# Mutating a minibinder against a complex I assembly factor

The target is NADH dehydrogenase [ubiquinone] 1 alpha subcomplex assembly factor 3, from Alphaproteobacteria.

Target sequence: MSEEAARPRKVVTAYGDGGFRIAGDRVEGSVIVFPEFFLPWPVAIKSQIRPDSFAEVIEHANKVDILLLGCGKEPPLVSEEIRNALRPHGVIIDAMDTGAACRTFNILLAEGRAVAAALIAI

Starting binder sequence: QSILEDLEEVLEAIENIYEQKFGRRLSREEIEKFWELYMEDYRRFEPRDLIDDWEELRRRLRRR

The two are predicted to dock like this:
Amino acid sequence: MSEEAARPRKVVTAYGDGGFRIAGDRVEGSVIVFPEFFLPWPVAIKSQIRPDSFAEVIEHANKVDILLLGCGKEPPLVSEEIRNALRPHGVIIDAMDTGAACRTFNILLAEGRAVAAALIAI
Amino acid sequence: QSILEDLEEVLEAIENIYEQKFGRRLSREEIEKFWELYMEDYRRFEPRDLIDDWEELRRRLRRR
């Protein structure tokens, strides 16, 4: 369903202070950002992540080839359990710090890739 | 960290993705394309925690 011919792509333009600026909107807390929308993400630190933390990504997996994980202040490491939960849906996950994830998301979005970002707020 | 150092980390992340998705590394042409995309997005982004060495990045993208 294409409801937003006038809706811009969801470019991340700021991070920090417990949130983000996405498409001009200030958003508090962690988020999952897709090219055309974003959702709140109830994950405050990386150690809270479970395979079901990515249920919304899996729900939209036909639109996602690449998931960027912004790990907040924790080391950027992704367990094989999480990779295995995403792999059957064709989603490749790569972890980095939150700032790098925001910038990498914007670049891949500009290239037209099917990218999403799960970003822990810092 | 500077803008150039951040760009290097971003390119490394993209290359890791390409290796996983396509089984290959980025070509020089692709690296230059991603440098240009980074430059185009830089003006919108608030790099509060990055040292501004933007002019050095621009010089690296220009031939001669």
């Amino acid at each position: 369903m294409s409801e937003e011919a006038a809706r811009p792509r969801k470019v991340v333009t700021a991070y920090g202070d417990g949130g983000f600026r996405i498409a001009g909107d200030r958003v508090e807390g962690s988020v999952i950002v897709f090219p055309e929308f974003f959702l709140p993400w109830p994950v405050a630190i990386k150690s809270q992540i479970r395979p079901d933390s990515f249920a919304e990504v899996i729900e939209h997996a036909n639109k996602v080839d690449i998931l960027l994980l912004g790990c907040g202040k924790e080391p950027p490491l992704v367990s094989e359990e999480i990779r295995n939960a995403l792999r059957p849906h064709g989603v490749i996950i790569d972890a980095m710090d939150t700032g790098a994830a925001c910038r990498t998301f914007n670049i891949l979005l500009a290239e037209g890739r099917a990218v999403a970002a799960a970003l822990i707020a810092i | 960290q500077s803008i150039l150092e951040d760009l290097e980390e971003v390119l490394e992340a993209i290359e890791n993705i390409y290796e996983q998705k396509f089984g290959r590394r980025l070509s020089r042409e692709e690296i230059e394309k991603f440098w240009e995309l980074y430059m185009e997005d830089y003006r919108r982004f608030e790099p509060r925690d990055l040292i501004d060495d933007w002019e050095e990045l621009r010089r690296r993208l220009r031939r001669r």

All structures and binding effects described here are computed predictions, not laboratory measurements.

## 1. D41L+R44F

In binder helix 2, Asp41 rests against target Asn106, while Arg44 grazes target Val11 and Thr13. What happens when D41L+R44F makes both hydrophobic?

The mutant ranks far worse than the starting design, which remains the template, the design on which mutations are made. No reliable pose emerges to show which mutation is responsible.

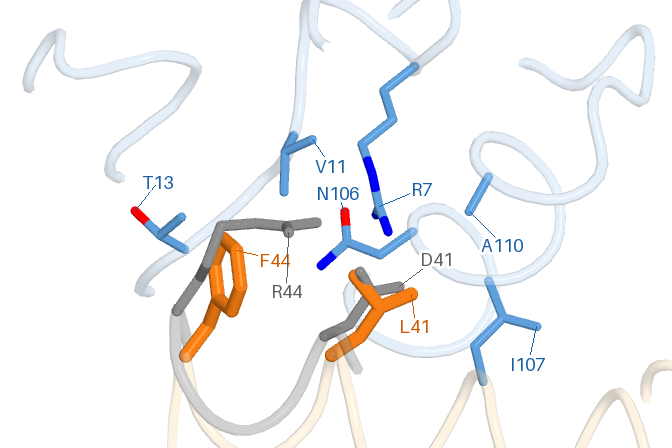
D41L+R44F near target Val11, Thr13 and Asn106, with old side chains gray, new ones orange and target residues blue. The close-ups each come from a single predicted structure, whose polar contacts are dashed; only those that persist from model to model count as bonds in the text.

## 2. F45L+E46V

In the binder's loop, Phe45 nestles among target Val12, Thr13, Tyr15, Cys102 and Arg103, and Glu46 forms a backbone-to-backbone hydrogen bond with target Thr13. How does F45L+E46V fare?

It ranks far worse and cannot be placed confidently. Leucine may underfill the ring's site, although the valine could also be responsible.

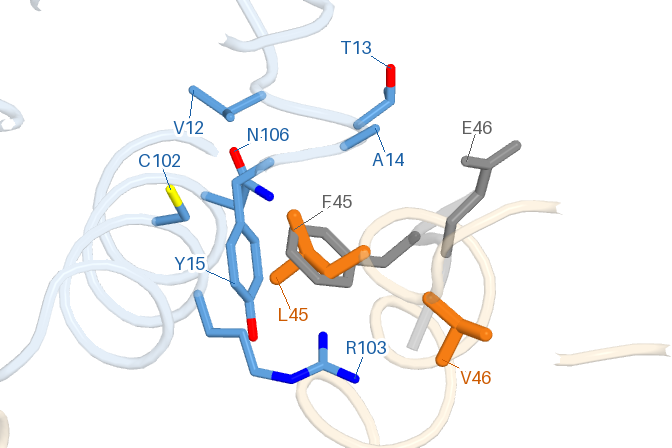
F45L+E46V with target Val12, Thr13, Tyr15 and Arg103.

## 3. F22M+R48Q

Binder Phe22, in helix 1, leans on target Arg113, and binder Arg48, in the loop, hydrogen-bonds to the backbone of target Tyr15. What does F22M+R48Q do?

The pair ranks far worse, leaving the pose uncertain. Losing either the ring or the arginine's hydrogen bond might explain this.

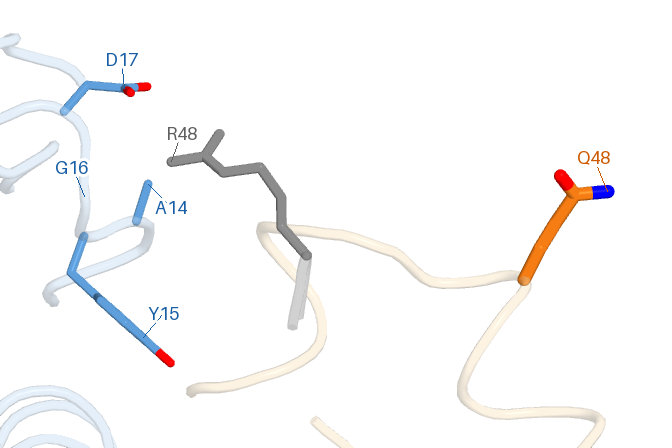
R48Q overlaid on the template's pose, near target Tyr15 and Gly16.

## 4. A13F

Ala13 in binder helix 1 touches target Met96. What follows when A13F replaces its methyl group with an aromatic side chain?

This mutant ranks far worse, with no dependable pose. Phenylalanine suits methionine chemically, so the likelier problem is too little room.

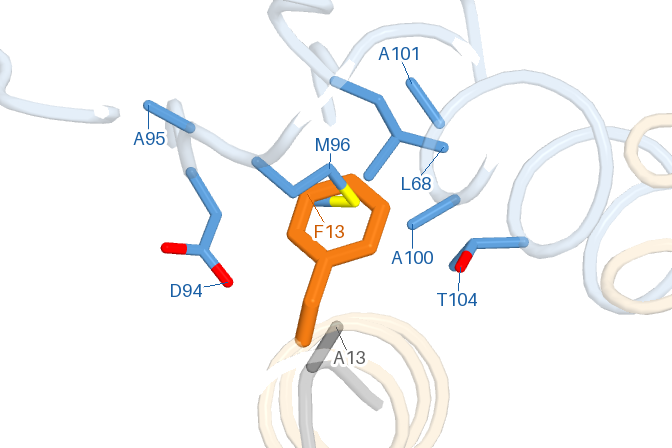
A13F overlaid on the template's pose, near target Met96, Ala100 and Thr104.

## 5. F34L+Y38D+D41K+E46D

Along binder helix 2, Phe34 contacts target Ile107 and Glu111, Tyr38 target Arg103 and Ile107, and Asp41 target Asn106. Binder Glu46 holds the backbone of target Thr13. Where does F34L+Y38D+D41K+E46D rank?

It ranks far worse and finds no clear placement. Stripping two rings from target Ile107 is a plausible cause, though four simultaneous mutations obscure the answer.

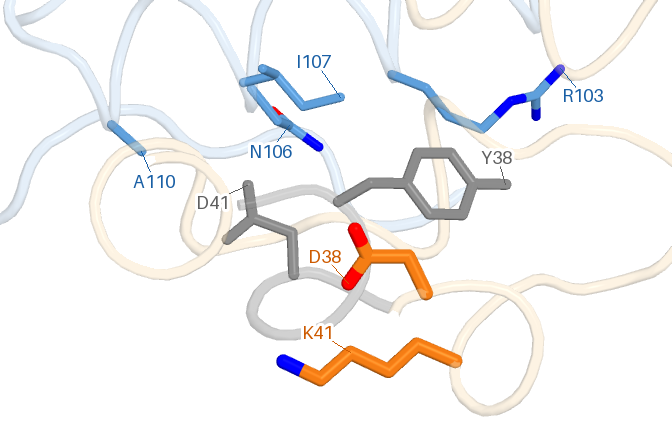
Y38D+D41K overlaid on the template's pose, near target Arg103, Asn106 and Ile107.

## 6. F22V+D41Q

Binder Phe22 meets target Arg113, and binder Asp41 meets target Asn106. What if F22V+D41Q shrinks the first and neutralizes the second?

The result ranks far worse. With the complex poorly defined, there are no contacts to explain why.

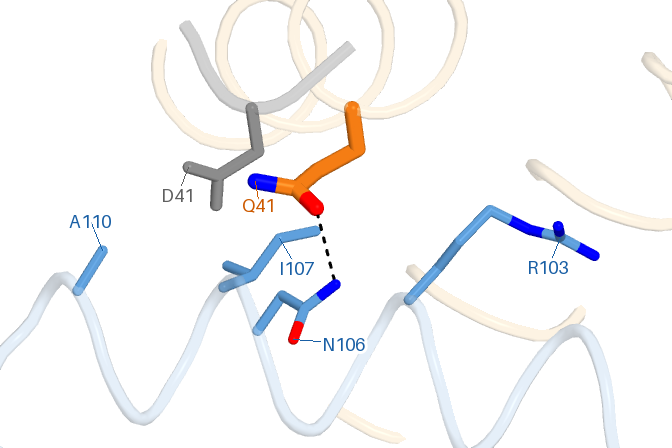
D41Q beside target Arg103, Asn106 and Ile107.

## 7. I17D

Ile17 in binder helix 1 lies against target Ile66. How does an acid do here, in I17D?

Aspartate ranks far worse and yields no trustworthy pose. Burying a charge against a hydrophobic side chain probably costs it water contacts that nothing replaces.

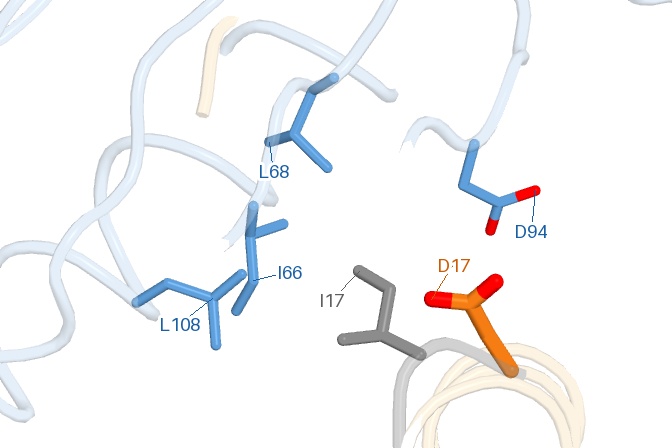
I17D overlaid on the template's pose, near target Ile66, Leu68 and Leu108.

## 8. F34Y

Binder Phe34 sits against target Ile107 and Glu111. What difference does the added hydroxyl of F34Y make?

The mutant ranks better and becomes the template. Tyr34 keeps both contacts and adds a hydrogen bond to target Glu111, the likely source of the gain. Elsewhere, binder Ile14, Phe22 and Lys33 lose packing against target Leu108, Arg113 and Glu111, respectively, and Lys33 comes near the like-charged Arg113.

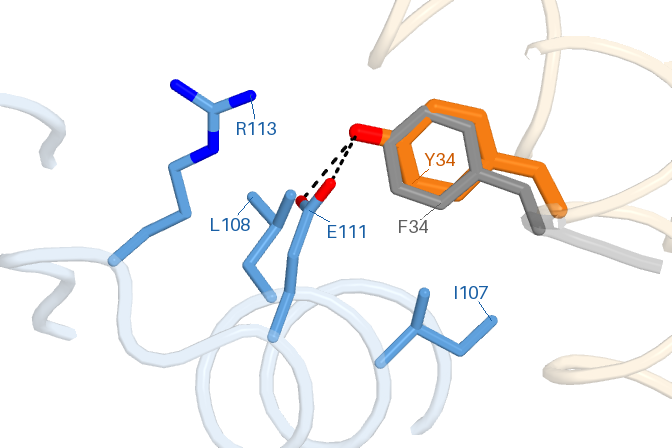
F34Y with target Ile107, Glu111 and Arg113.

## 9. I14E+D49Y

Ile14 in binder helix 1 now only brushes target Thr104, Ile107 and Leu108. The binder's loop residue Asp49 touches and hydrogen-bonds to target Tyr15. What comes of I14E+D49Y?

It ranks far worse than the new template, without a settled pose. The glutamate may be poorly accommodated among largely hydrophobic neighbors, or the loop may miss its hydrogen bond.

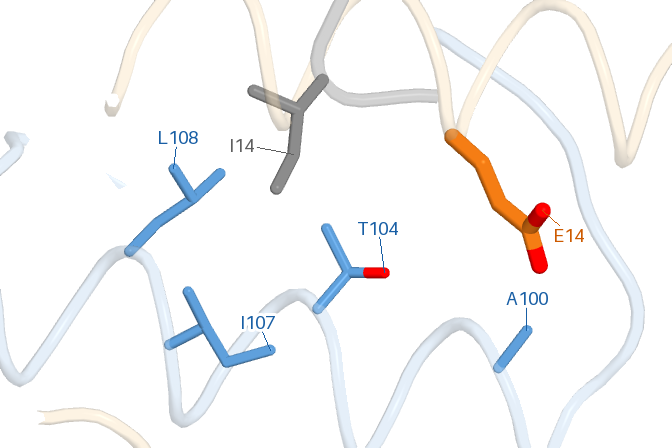
I14E overlaid on the template's pose, near target Thr104, Ile107 and Leu108.

## 10. K21R+K33R+Y38F+Y42N

Lys21 in binder helix 1 contacts target Asp65 and Ile92. In helix 2, Lys33 forms a salt bridge with target Glu111 near Arg113, Tyr38 covers target Arg103 and Ile107, and Tyr42 has no consistent partner. How does K21R+K33R+Y38F+Y42N compare?

It ranks worse. Yet binder Arg33 keeps the salt bridge, Phe38 keeps the packing, and Arg21 pairs with target Asp65. Target Arg103 even gains a hydrogen bond from binder Asn42 and a salt bridge with binder Asp41. These contacts do not explain the decline.

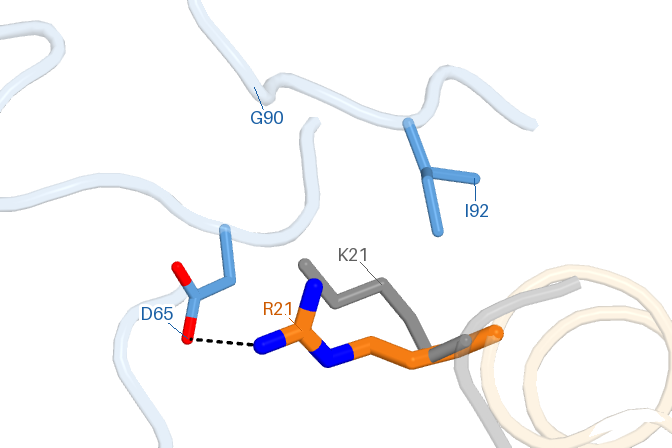
K21R beside target Asp65, Gly90 and Ile92.

## 11. Q20F+K21V

Binder Gln20 and Lys21 both lie on target Ile92, and the lysine also reaches target Asp65. What happens with the hydrophobic pair Q20F+K21V?

This mutant ranks far worse. Binder Phe20 keeps the Ile92 contact, but Val21 only skims that residue and no longer reaches Asp65. Losing the long, positive side chain may be the main cost.

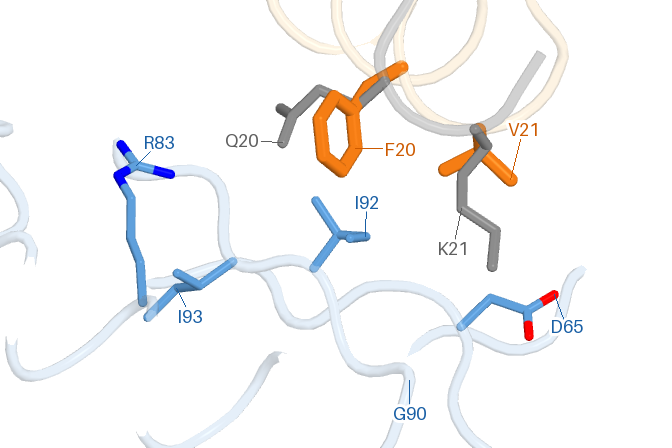
Q20F+K21V with target Asp65 and Ile92.

## 12. A13W+K33H+Y34H+D41I

Binder Ala13 touches target Met96, binder Lys33 and Tyr34 make polar contacts with target Glu111, and binder Asp41 hydrogen-bonds to target Asn106. What is the effect of A13W+K33H+Y34H+D41I?

The combination ranks far worse and has no convincing placement. Tryptophan may crowd position 13, as suspected for phenylalanine, but the other mutations could contribute.

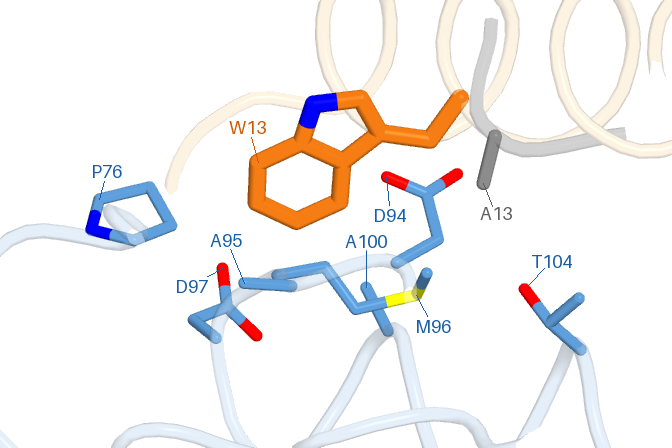
A13W near target Met96, Ala100 and Thr104.

## 13. Y34W

Binder Tyr34 rests on target Ile107 and Glu111, hydrogen-bonding to the latter. Tryptophan is also an aromatic donor, so where does Y34W land?

It ranks far worse, with its pose unresolved. The larger ring probably cannot fit while aiming its donor at the glutamate.

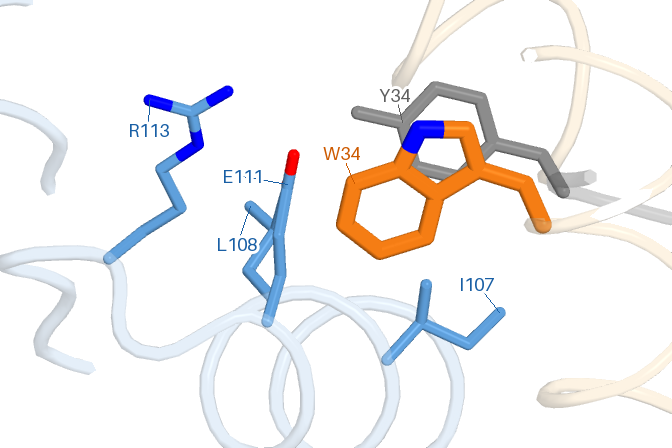
Y34W beside target Ile107, Leu108 and Glu111.

## 14. A13I

Binder Ala13 still faces target Met96. How does A13I, with its medium-sized, branched side chain, perform?

Isoleucine ranks far worse too. It keeps the Met96 contact, while binder Ile14 and Tyr18 gain packing against target Leu108 and Arg113, respectively, and binder Lys21 hydrogen-bonds to the backbone of target Gly90. These gains leave the outcome unexplained, though every enlargement so far is consistent with a tight space.

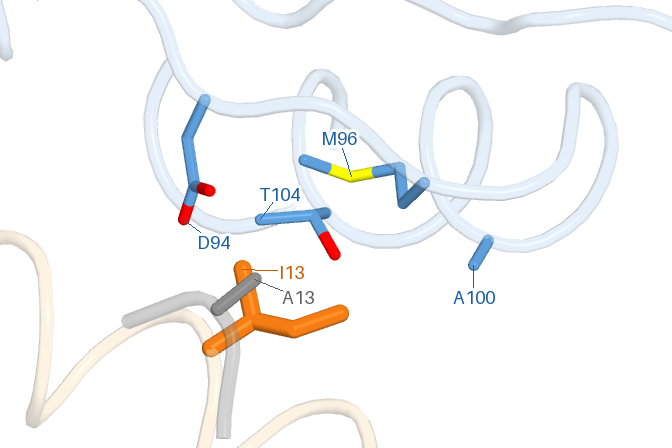
A13I with target Asp94, Met96 and Thr104.

## 15. E9V+L37M

Glu9 in binder helix 1 touches target Ala100 and lies near the negative target Asp97. Leu37 in binder helix 2 contacts target Ile107. What does E9V+L37M bring?

The mutant ranks better, and both mutations join Tyr34 in the template. Val9 keeps the Ala100 contact without the like-charge pairing, while Met37 reaches target Glu111 as well as Ile107. Reduced repulsion, broader packing or both could account for the gain.

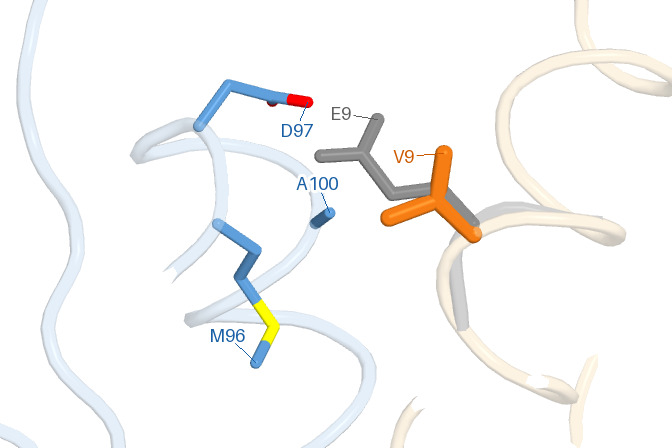
E9V near target Met96, Asp97 and Ala100.

## 16. Y34L+E46S

Binder Tyr34 engages target Ile107 and Glu111. Binder Glu46 bonds to the backbone of target Thr13 and, in this template, forms a salt bridge with target Arg21. How does Y34L+E46S turn out?

It ranks far worse, and no firm pose is predicted. Leucine lacks the ring and hydroxyl, and serine lacks the charge, so either could be at fault.

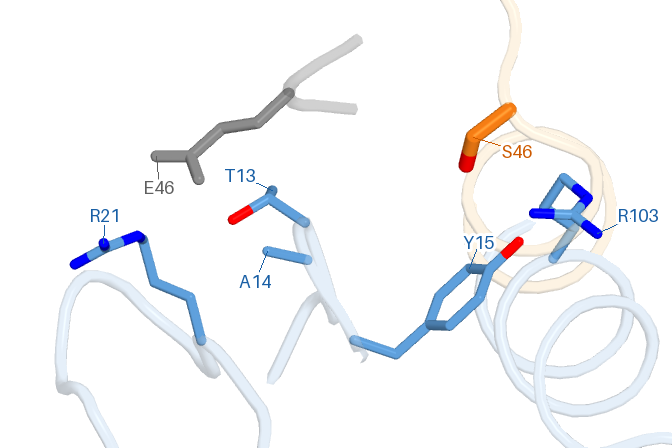
E46S overlaid on the template's pose, near target Thr13 and Arg21.

## 17. N16D+D41V+R60W+L61M

Asn16 in binder helix 1 lightly touches target Asp94, and binder Asp41 hydrogen-bonds to target Asn106. Arg60 and Leu61, in binder helix 3, make no lasting target contact. Where does N16D+D41V+R60W+L61M rank?

It ranks better, so all four mutations enter the template. Val41 gives up the hydrogen bond but packs against target Arg103, Asn106 and Ile107. Asp16 puts a like charge near target Asp94, and Trp60 and Met61 remain off the interface. Valine's compact fit is a plausible explanation, but no mutant isolates it, and those carrying leucine or isoleucine here, alongside other mutations, rank far worse.

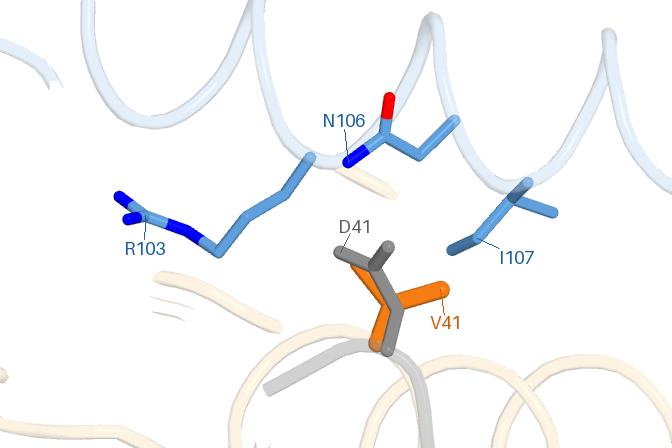
D41V with target Arg103, Asn106 and Ile107.

## 18. Q1E+V9I+Y34K+E46K

The binder's terminal Gln1 grazes target Asp97, and its Val9 skims target Met96 and Ala100. Binder Tyr34 and Glu46 hydrogen-bond to target Glu111 and Thr13, respectively. What results from Q1E+V9I+Y34K+E46K?

The mutant ranks far worse and lacks a reliable pose. Lysine could in principle pair with Glu111, but may be a poor substitute for a ring against target Ile107. The other mutations could also matter.

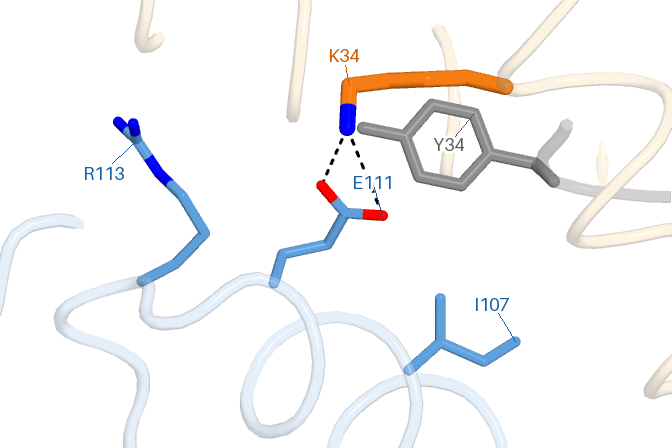
Y34K beside target Ile107, Glu111 and Arg113.

## 19. V10A+K21R+Y34L+L50I

In binder helix 1, Val10 contacts target Thr104, and Lys21 forms a salt bridge with target Asp65. Binder Tyr34 holds target Ile107 and Glu111, while the binder's loop residue Leu50 brushes target Arg103. How does V10A+K21R+Y34L+L50I fare?

It ranks far worse, with no well-defined complex, and the template stands. Losing Tyr34 is a reasonable suspect, though not the only one.

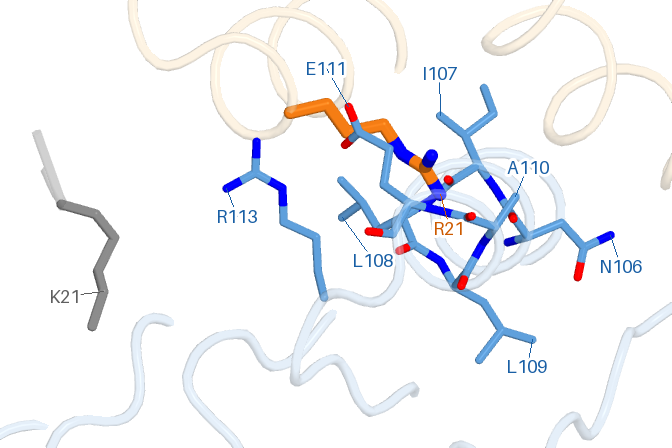
K21R overlaid on the template's pose, with target Ile107, Glu111 and Arg113 drawn.

## What the predictions favor

The best design carries E9V+N16D+F34Y+L37M+D41V+R60W+L61M. It ranks far better than the start, and its interface is predicted with confidence.

Final binder sequence: QSILEDLEVVLEAIEDIYEQKFGRRLSREEIEKYWEMYMEVYRRFEPRDLIDDWEELRRWMRRR

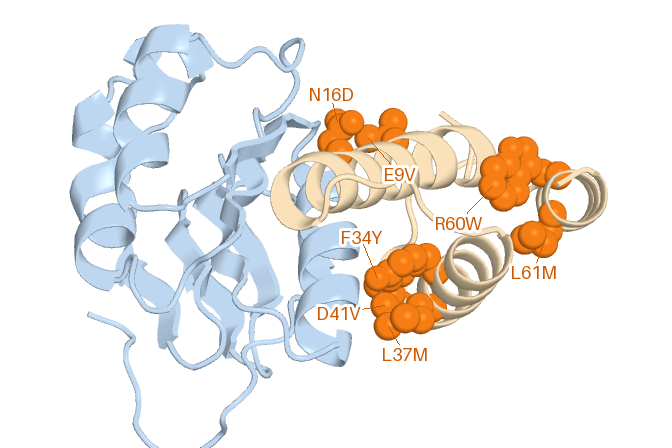
The final complex, with the target pale blue, the binder pale orange and side chains that differ from the start as orange spheres.

On binder helix 1, the predictions favor a small Ala13 against target Met96, hydrophobic Val10 and Ile17 against target Thr104 and Ile66, and a long, positive Lys21 beside target Asp65 and Ile92. Binder Asp6 and Tyr18 add polar contacts with target Arg103 and Arg113.

On binder helix 2, Tyr34, Met37, Tyr38 and Val41 surround target Ile107, while binder Lys33 pairs with target Glu111. Tyr34, combining a ring with a hydrogen bond to Glu111, is the only improvement traced to a single mutation. Binder Val9, Met37 and Val41 are supported only in combinations.

In the binder's loop, the favored design keeps the aromatic Phe45 between the target's strand and helix, the backbone bond from Glu46 to target Thr13, and the hydrogen bond from Asp49 to target Tyr15.

The predictions most clearly disfavor bulk at binder position 13, an acid at 17 and tryptophan at 34. Less directly, they argue against other replacements for Tyr34 and against shrinking Lys21 or Phe45.